Client: My target is a DUF951 domain-containing protein from Mycoplasma: MISPQDYQLGTIITLKKPHPSKTIEWEVVRLGLDIKLKSTTVENTYIIMERPSFHKRVKLIIKK

The starting antibody Fv is: VH: EVKLVESGGGLVAPGGSLKLSCAASGFTFSKFYLSWVRQTPEKRLEWVAYILGYGSKTYYPDTVKGRFTISRDNAKNTLYLQMSSLKSEDTAIYYCIRFSVTNDYWGQGTTLTVSS VL: DVLMTQTPLSLPVSLGDQASISCRSSQTLLDDWGENSLEWYLQKPGQSPKLLIYRASNRASGVPDRFSGSGSGTDFTLKISRVEAEDLGVYYCFQFLNYIWTFGGGTKLEIK

Structure prediction before any mutation:
């Protein structure tokens, strides 16, 4: 399970389960009470989830 | 216009090696994960590999793991598939694909034949 | 691995007929997002496969409304309300649950 220190705005992640858009890589675009993720491949596609849910669902932190 | 053009197919003896290429244009190459799918002579479709856009993480089914290596050169907008220890069951048309939610982009394919 | 079984293997039709193709998976394709990780492709003769239906029931860009997908979980159906000559070819279902991708064996739609 990841911790808040493992990510920041611009961090790219993958999720444990695939998204129905077939997006694999997500960019962190908002850090608040909720985390907003933007698909790197599909326009206008976002996920918003609470931080505890985000920490449970992340599979990998992808680096440059 | 999104274009994917495969090349490098040919006739190879069993146990041989071959490298396929896919030249891409019309999109920001480095953002997209990219895939190879093959179609056997029996018309079955089989996923072969994909490689992530932002990372170098790669994924393979057990049938090719250890024998095939997918890679990309973002400076050249080119996807590769290095194949080794080729078997007759690897005979297929190999497609380069950029999957999308509402419209996928497939190349025209390049043919590998593994035969004595 | 998720096994995908298509029936029938061959579907002879007359132009204007309704056609129905079945796809069954060995495990549920309903994901954590409440959507099915199931697509349909058509490969016309001499062409690469083209996406027809995504998320079990949504038509891809440019696909006529005579194509419809339905089903959830393990049982899925593709219907063509009035078959046209341009619809002939091989239809494949495809799943991407758990990032391991498999296709169904294909259904050839052909003129009787």
């Amino acid at each position: 399970m990841i911790s808040p220190q493992d990510y920041q705005l611009g961090t790219i992640i993958t999720l444990k389960k695939p998204h129905p858009s077939k997006t694999i890589e997500w960019e962190v675009v908002r850090l608040g009470l909720d985390i907003k993720l933007k698909s790197t491949t599909v326009e206008n596609t976002y996920i918003i989830m609470e931080r505890p849910s985000f920490h449970k669902r992340v599979k990998l932190i992808i680096k440059k | 216009e999104v274009k994917l053009v495969e090349s490098g197919g040919g006739l190879v003896a069993p146990g041989g090696s071959l490298k396929l290429s896919c030249a891409a244009s019309g999109f920001t190459f480095s953002k997209f994960y990219l895939s190879w799918v093959r179609q056997t002579p029996e018309k079955r479709l089989e996923w072969v590999a994909y490689i992530l856009g932002y990372g170098s993480k790669t994924y393979y089914p057990d049938t090719v793991k250890g024998r095939f290596t997918i890679s990309r050169d973002n400076a050249k907008n080119t996807l590769y598939l290095q194949m080794s220890s080729l078997k007759s069951e690897d005979t297929a048309i190999y497609y380069c694909i950029r999957f999308s939610v509402t419209n996928d982009y497939w190349g025209q394919g390049t043919t590998l034949t593994v035969s004595s | 691995d998720v096994l995908m079984t298509q029936t029938p293997l061959s579907l002879p039709v007359s132009l204007g007929d309704q056609a129905s193709i079945s796809c069954r998976s060995s495990q549920t394709l309903l994901d954590d997002w409440g959507e099915n990780s199931l697509e349909w492709y058509l490969q016309k003769p001499g062409q690469s496969p083209k996406l027809l239906i995504y998320r079990a029931s949504n038509r891809a860009s440019g696909v006529p409304d005579r194509f419809s997908g339905s089903g959830s979980g393990t049982d899925f159906t593709l219907k063509i309300s009035r078959v046209e000559a341009e619809d002939l070819g091989v239809y494949y279902c495809f799943q991407f649950l758990n990032y391991i991708w498999t296709f169904g064996g294909g259904t050839k739609l052909e003129i009787k």

How does it sit?

Consultant: These structures and binding effects are model predictions, so experiments might show otherwise. Numbering is sequential along each chain; binder residues carry VH or VL, and the rest are the target's.

The Fv covers the loop from K17 to E25. VH D104 and VL E39 form salt bridges with K22, VL loops surround P20, and CDR-H2 lies against I24 and E25. This is our first reference.

Client: What does VH L52->R + VH Y54->K + VH G55->Y + VL Y99->V do?

Consultant: The original VH residues together touch I12, I24, E25 and T40, while VL Y99 hydrogen-bonds to the L15 and K17 backbone. Predicted affinity is far lower. No reliable pose emerges, and no single mutation can be blamed.

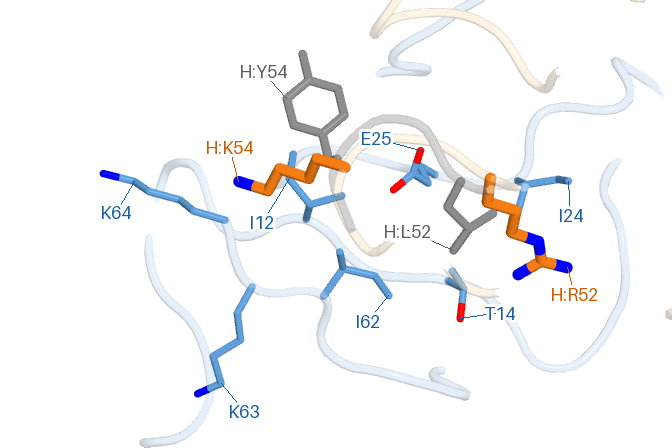
VH Y54->K + VH L52->R, overlaid on the reference pose near I24 and E25, with old side chains gray, new ones orange and target residues blue. The close-ups each come from a single predicted structure, whose polar contacts are dashed; only those that persist from model to model count as bonds in the text.

Client: And VL D32->Q, in CDR-L1?

Consultant: The aspartate rests against K17. Predicted affinity is essentially unchanged. Glutamine keeps that contact and hydrogen-bonds to R57, suggesting the charge is dispensable here.

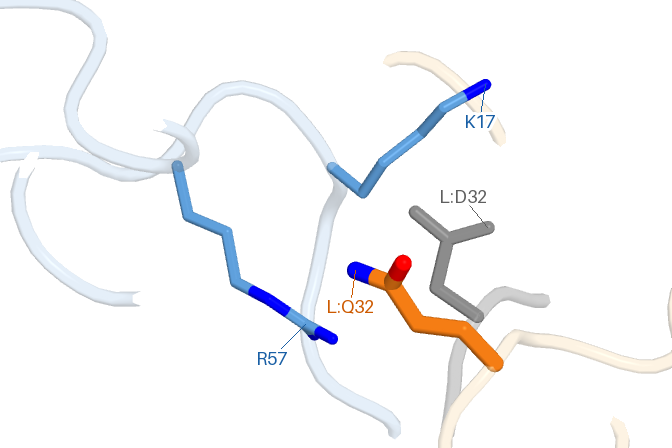
VL D32->Q with K17 and R57.

Client: What about VH Y33->L + VH F99->Y?

Consultant: VH Y33 bonds to the K22 backbone and touches I24 and T41; VH F99 lies against K22. The pair is predicted to destabilize the complex greatly. The mutant's placement is uncertain; leucine cannot make the tyrosine's hydrogen bond, but either mutation could be responsible.

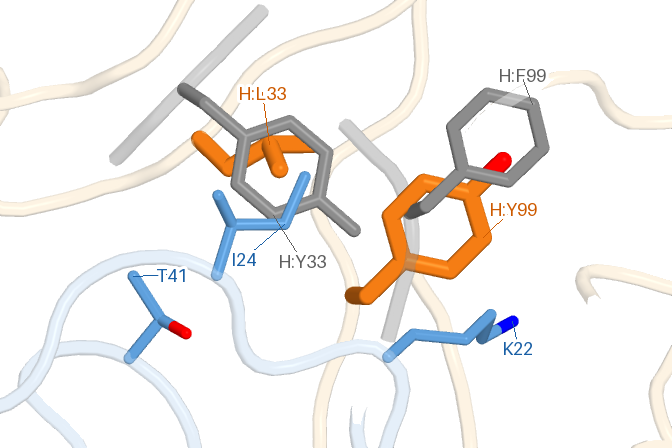
VH Y33->L + VH F99->Y with K22, I24 and T41.

Client: VL Y99->N alone?

Consultant: Besides its backbone bonds, this CDR-L3 tyrosine contacts K17, P18 and I24. Predicted affinity decreases sharply. There is no dependable pose, perhaps because asparagine is too short to reach the backbone or replace the ring's packing.

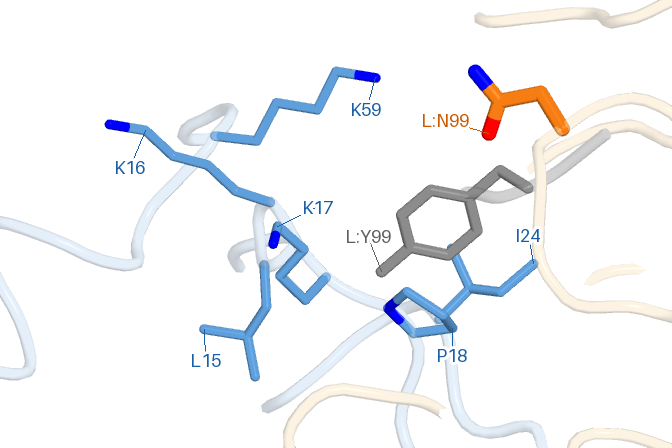
VL Y99->N with L15, K17, P18 and I24.

Client: How does VH G55->R fare?

Consultant: This glycine's backbone bonds to E25. The mutation is computed to be unfavorable. Arginine retains the bond and reaches I62, so the contacts don't explain the loss.

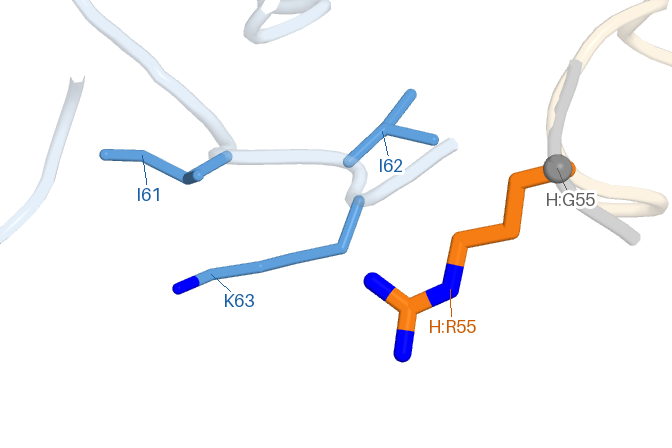
VH G55->R with I61, I62 and K63.

Client: And VH Y54->E + VH D104->E + VL F96->Y + VL Y99->Q?

Consultant: VH Y54 touches I12, E25 and T40, VH D104 pairs with K22, VL F96 meets P20 and K22, and VL Y99 holds L15 and K17. Predicted affinity is lower. The salt bridge survives, but VH E54 only grazes the like-charged E25, VL Y96 leaves P20, and VL Q99 bonds to K59 instead. Lost aromatic packing is a plausible cause.

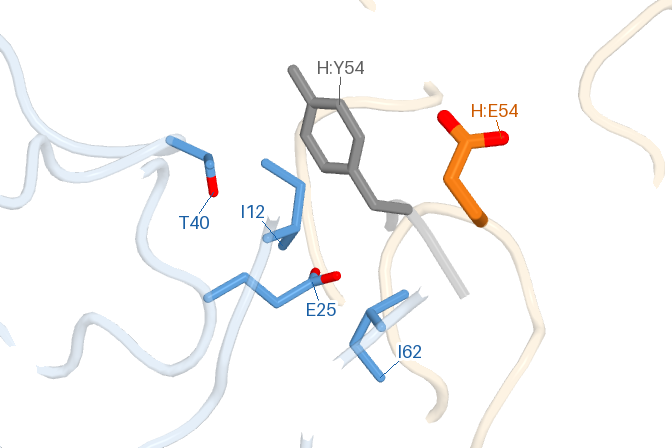
VH Y54->E with I12, E25 and T40.

Client: What about VL L97->V?

Consultant: This CDR-L3 leucine only brushes P18. The mutation is predicted to boost binding, and the mutant becomes the reference. Valine is equally peripheral and VL Y99 loses its K17 backbone bond, leaving the gain unexplained.

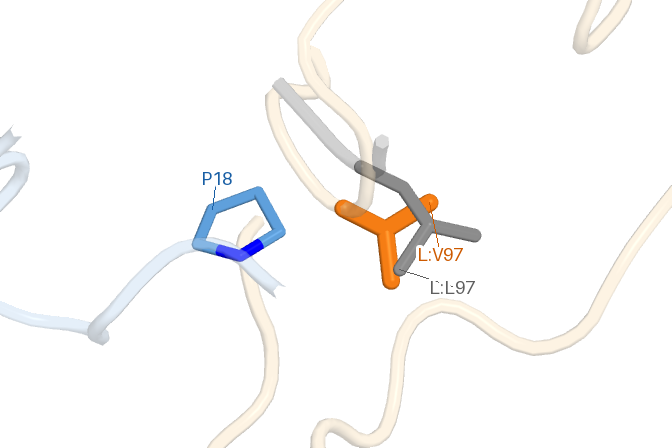
VL L97->V beside P18.

Client: VH K57->Y + VH N103->E?

Consultant: VH K57 leans on L60, while VH N103 has no lasting contact. Predicted affinity increases, and both mutations carry forward. The tyrosine spans L60 and I62, while the glutamate stays unengaged and VH G55 loses its E25 bond. A ring probably suits that hydrophobic strand, though neither mutation is tested alone.

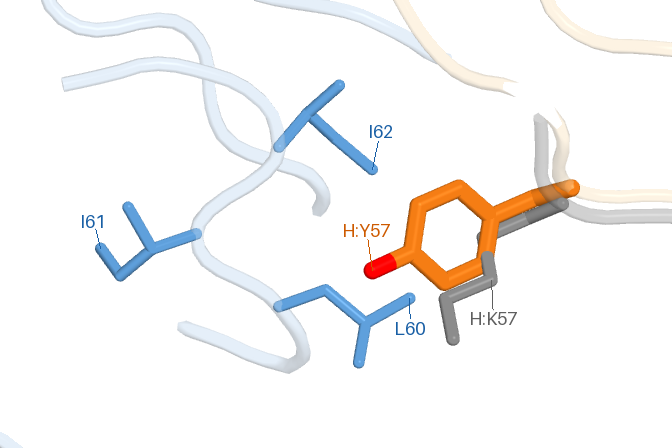
VH K57->Y with L60, I61 and I62.

Client: What does VH S100->N do in CDR-H3?

Consultant: The serine's backbone bonds to K22. Predicted affinity holds level, so the reference stays. Asparagine merely skims K22 and V42, suggesting that bond contributes little.

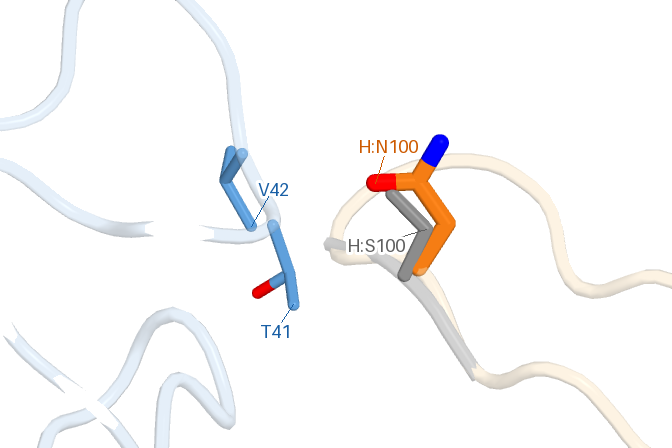
VH S100->N near T41 and V42.

Client: And next door, VH V101->D?

Consultant: Valine sits against S21 and V42. The swap is computed to be neutral and isn't kept. Aspartate makes the same contacts, so the position apparently need not be hydrophobic.

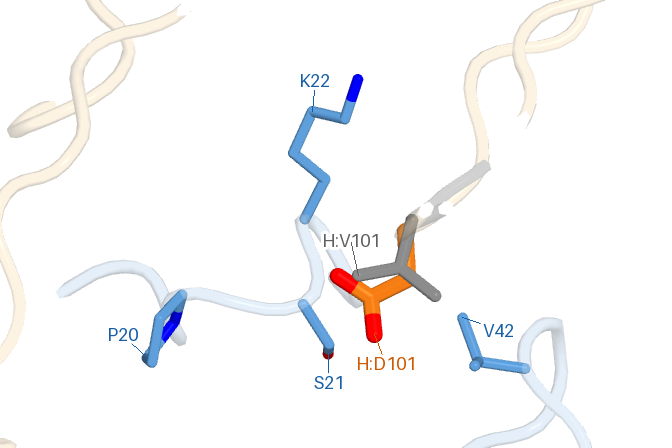
VH V101->D with S21 and V42.

Client: How about VH V101->Y + VL D32->Y?

Consultant: The valine contacts S21 and V42, and the aspartate now only grazes K17 and R57. Predicted affinity is about the same, leaving the reference in place. VH Y101 adds P20 and VL Y32 settles against K17 and R57, so extra contact need not help.

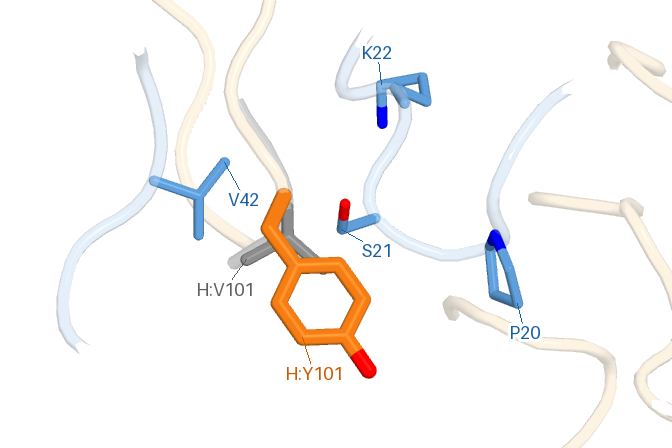
VH V101->Y with P20, S21 and V42.

Client: What of VH S100->N + VH V101->D + VL S37->L + VL F96->Y?

Consultant: The VH pair starts out touching S21, K22 and V42; VL S37 brushes P20, and VL F96 meets P20 and K22. The combination is predicted to stabilize the complex and becomes the reference.

VH N100 now hydrogen-bonds to T41, and VH D101 pairs backbone to backbone with S21. VL L37 presses against P20, VL Y96 bonds to that proline's backbone, and framework residue VL Y41 bonds to K22. The mutations may cooperate to enclose the loop, since each VH change was neutral alone, but the credit can't be divided.

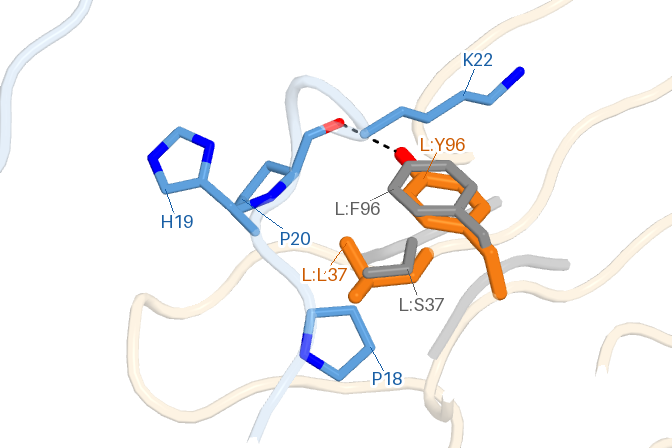
VL F96->Y + VL S37->L with P20 and K22.

Client: And VH Y54->F + VL D32->S + VL F94->L + VL Y99->F?

Consultant: VH Y54 covers I12, E25 and T40, VL D32 now forms a salt bridge with K17, VL F94 skims K22, and VL Y99 again bonds to both L15 and K17. Predicted affinity is much lower. VH F54 keeps its contacts, but VL F99 packs without hydrogen bonds, and the K17 salt bridge and VL Y41's bond disappear. These polar losses probably matter together.

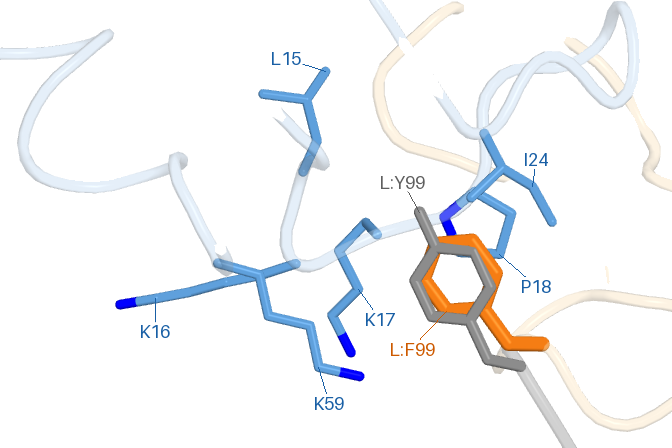
VL Y99->F with L15, K17, P18 and I24.

Client: VL Y96->Q?

Consultant: The tyrosine lies against P20 and K22 and bonds to the P20 backbone. Replacing it is predicted to diminish binding greatly. Glutamine retains only K22, and VL D32's salt bridge also goes. A flexible amide seemingly cannot replace a ring against proline.

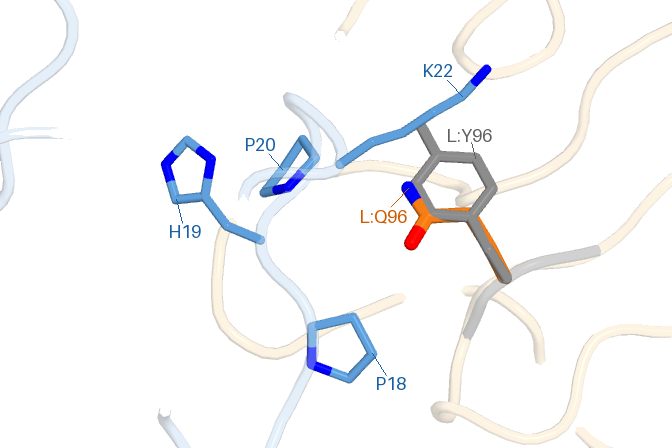
VL Y96->Q with P20 and K22.

Client: What about VH L52->I + VL Y96->K?

Consultant: The leucine touches I24 and E25, and the tyrosine P20 and K22. This is computed to be highly unfavorable. No convincing pose results; lysine may be repelled by K22, although isoleucine could also contribute.

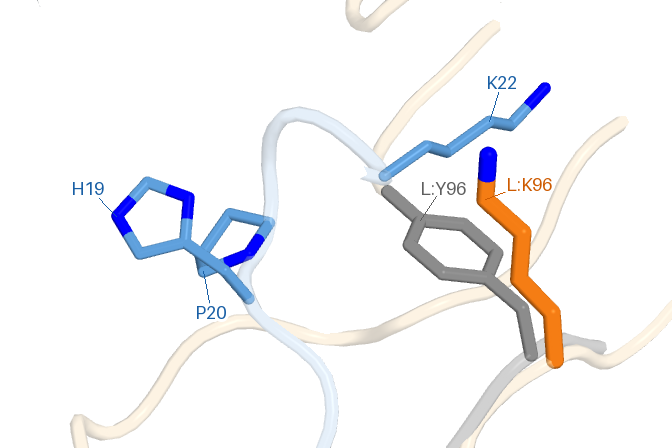
VL Y96->K, overlaid on the reference pose near H19, P20 and K22.

Client: How does VL D31->E fare?

Consultant: This aspartate hardly reaches P20. Predicted affinity scarcely moves, and the reference stands. The longer glutamate does contact P20, apparently to little benefit.

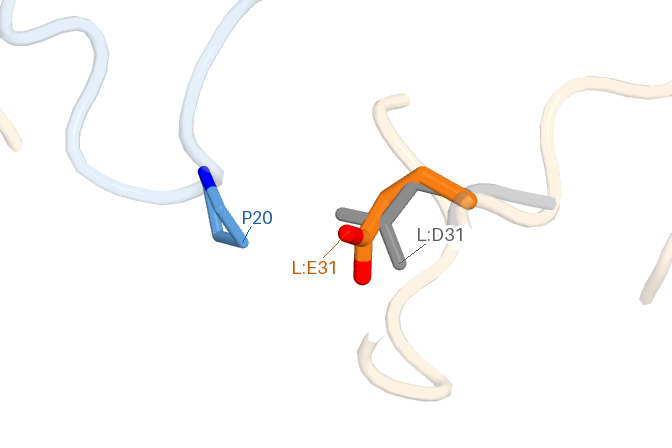
VL D31->E beside P20.

Client: VH L52->F + VH D104->S?

Consultant: The leucine rests on I24 and E25, while the aspartate pairs with K22. Predicted affinity decreases steeply. Serine gives up the salt bridge and phenylalanine adds T14, while VH Y33 shifts from K22 to the I24 and E25 backbone and VH Y54 loses its E25 bond. Lost charge pairing, crowding or both could explain it.

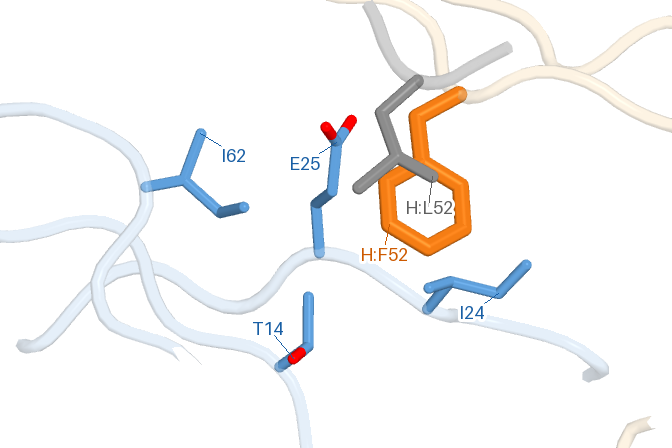
VH L52->F with T14, I24 and E25.

Client: And VH L52->Y + VL L37->P?

Consultant: VH L52 contacts I24 and E25, and VL L37 contacts P20. The pair is predicted to destabilize the complex severely. The mutant can't be placed with confidence; tyrosine might crowd the interface, or proline distort CDR-L1.

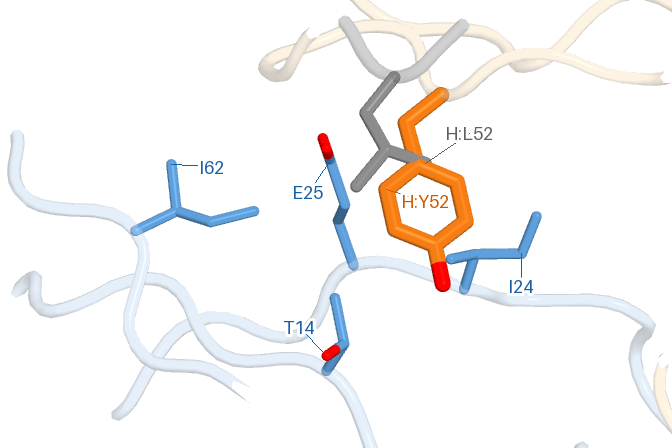
VH L52->Y with T14, I24 and E25.

Client: Which design is best overall?

Consultant: The one carrying VH K57->Y + VH S100->N + VH V101->D + VH N103->E + VL S37->L + VL F96->Y + VL L97->V. Its predicted affinity is far higher than the start's, and its interface is modelled with confidence.

Its sequence is: VH: EVKLVESGGGLVAPGGSLKLSCAASGFTFSKFYLSWVRQTPEKRLEWVAYILGYGSYTYYPDTVKGRFTISRDNAKNTLYLQMSSLKSEDTAIYYCIRFNDTEDYWGQGTTLTVSS VL: DVLMTQTPLSLPVSLGDQASISCRSSQTLLDDWGENLLEWYLQKPGQSPKLLIYRASNRASGVPDRFSGSGSGTDFTLKISRVEAEDLGVYYCFQYVNYIWTFGGGTKLEIK

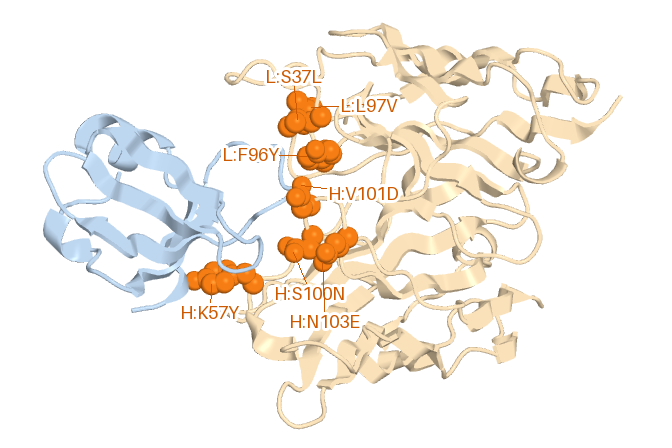
The whole final complex, with the target pale blue, the binder pale orange and side chains that differ from the start as orange spheres.

Client: So what does this target want from a binder?

Consultant: The predictions favor enclosing P20 and K22, with acids at VH 104 and VL 39 for the lysine, and VL W33, VL L37 and VL Y96 around the proline. They favor tyrosines at VH 33, VL 96 and VL 99, which pack while bonding to the loop's backbone. At the edges, the best design offers a ring at VH 57 to L60 and I62, and an amide at VH 100 to T41.

VH 101, VL 31 and VL 32 appear more tolerant. The predictions argue against replacing VH G55 with arginine or stripping the rings from VL 96 and VL 99. Leucine also looks safest at VH 52, although its replacements all come with other mutations.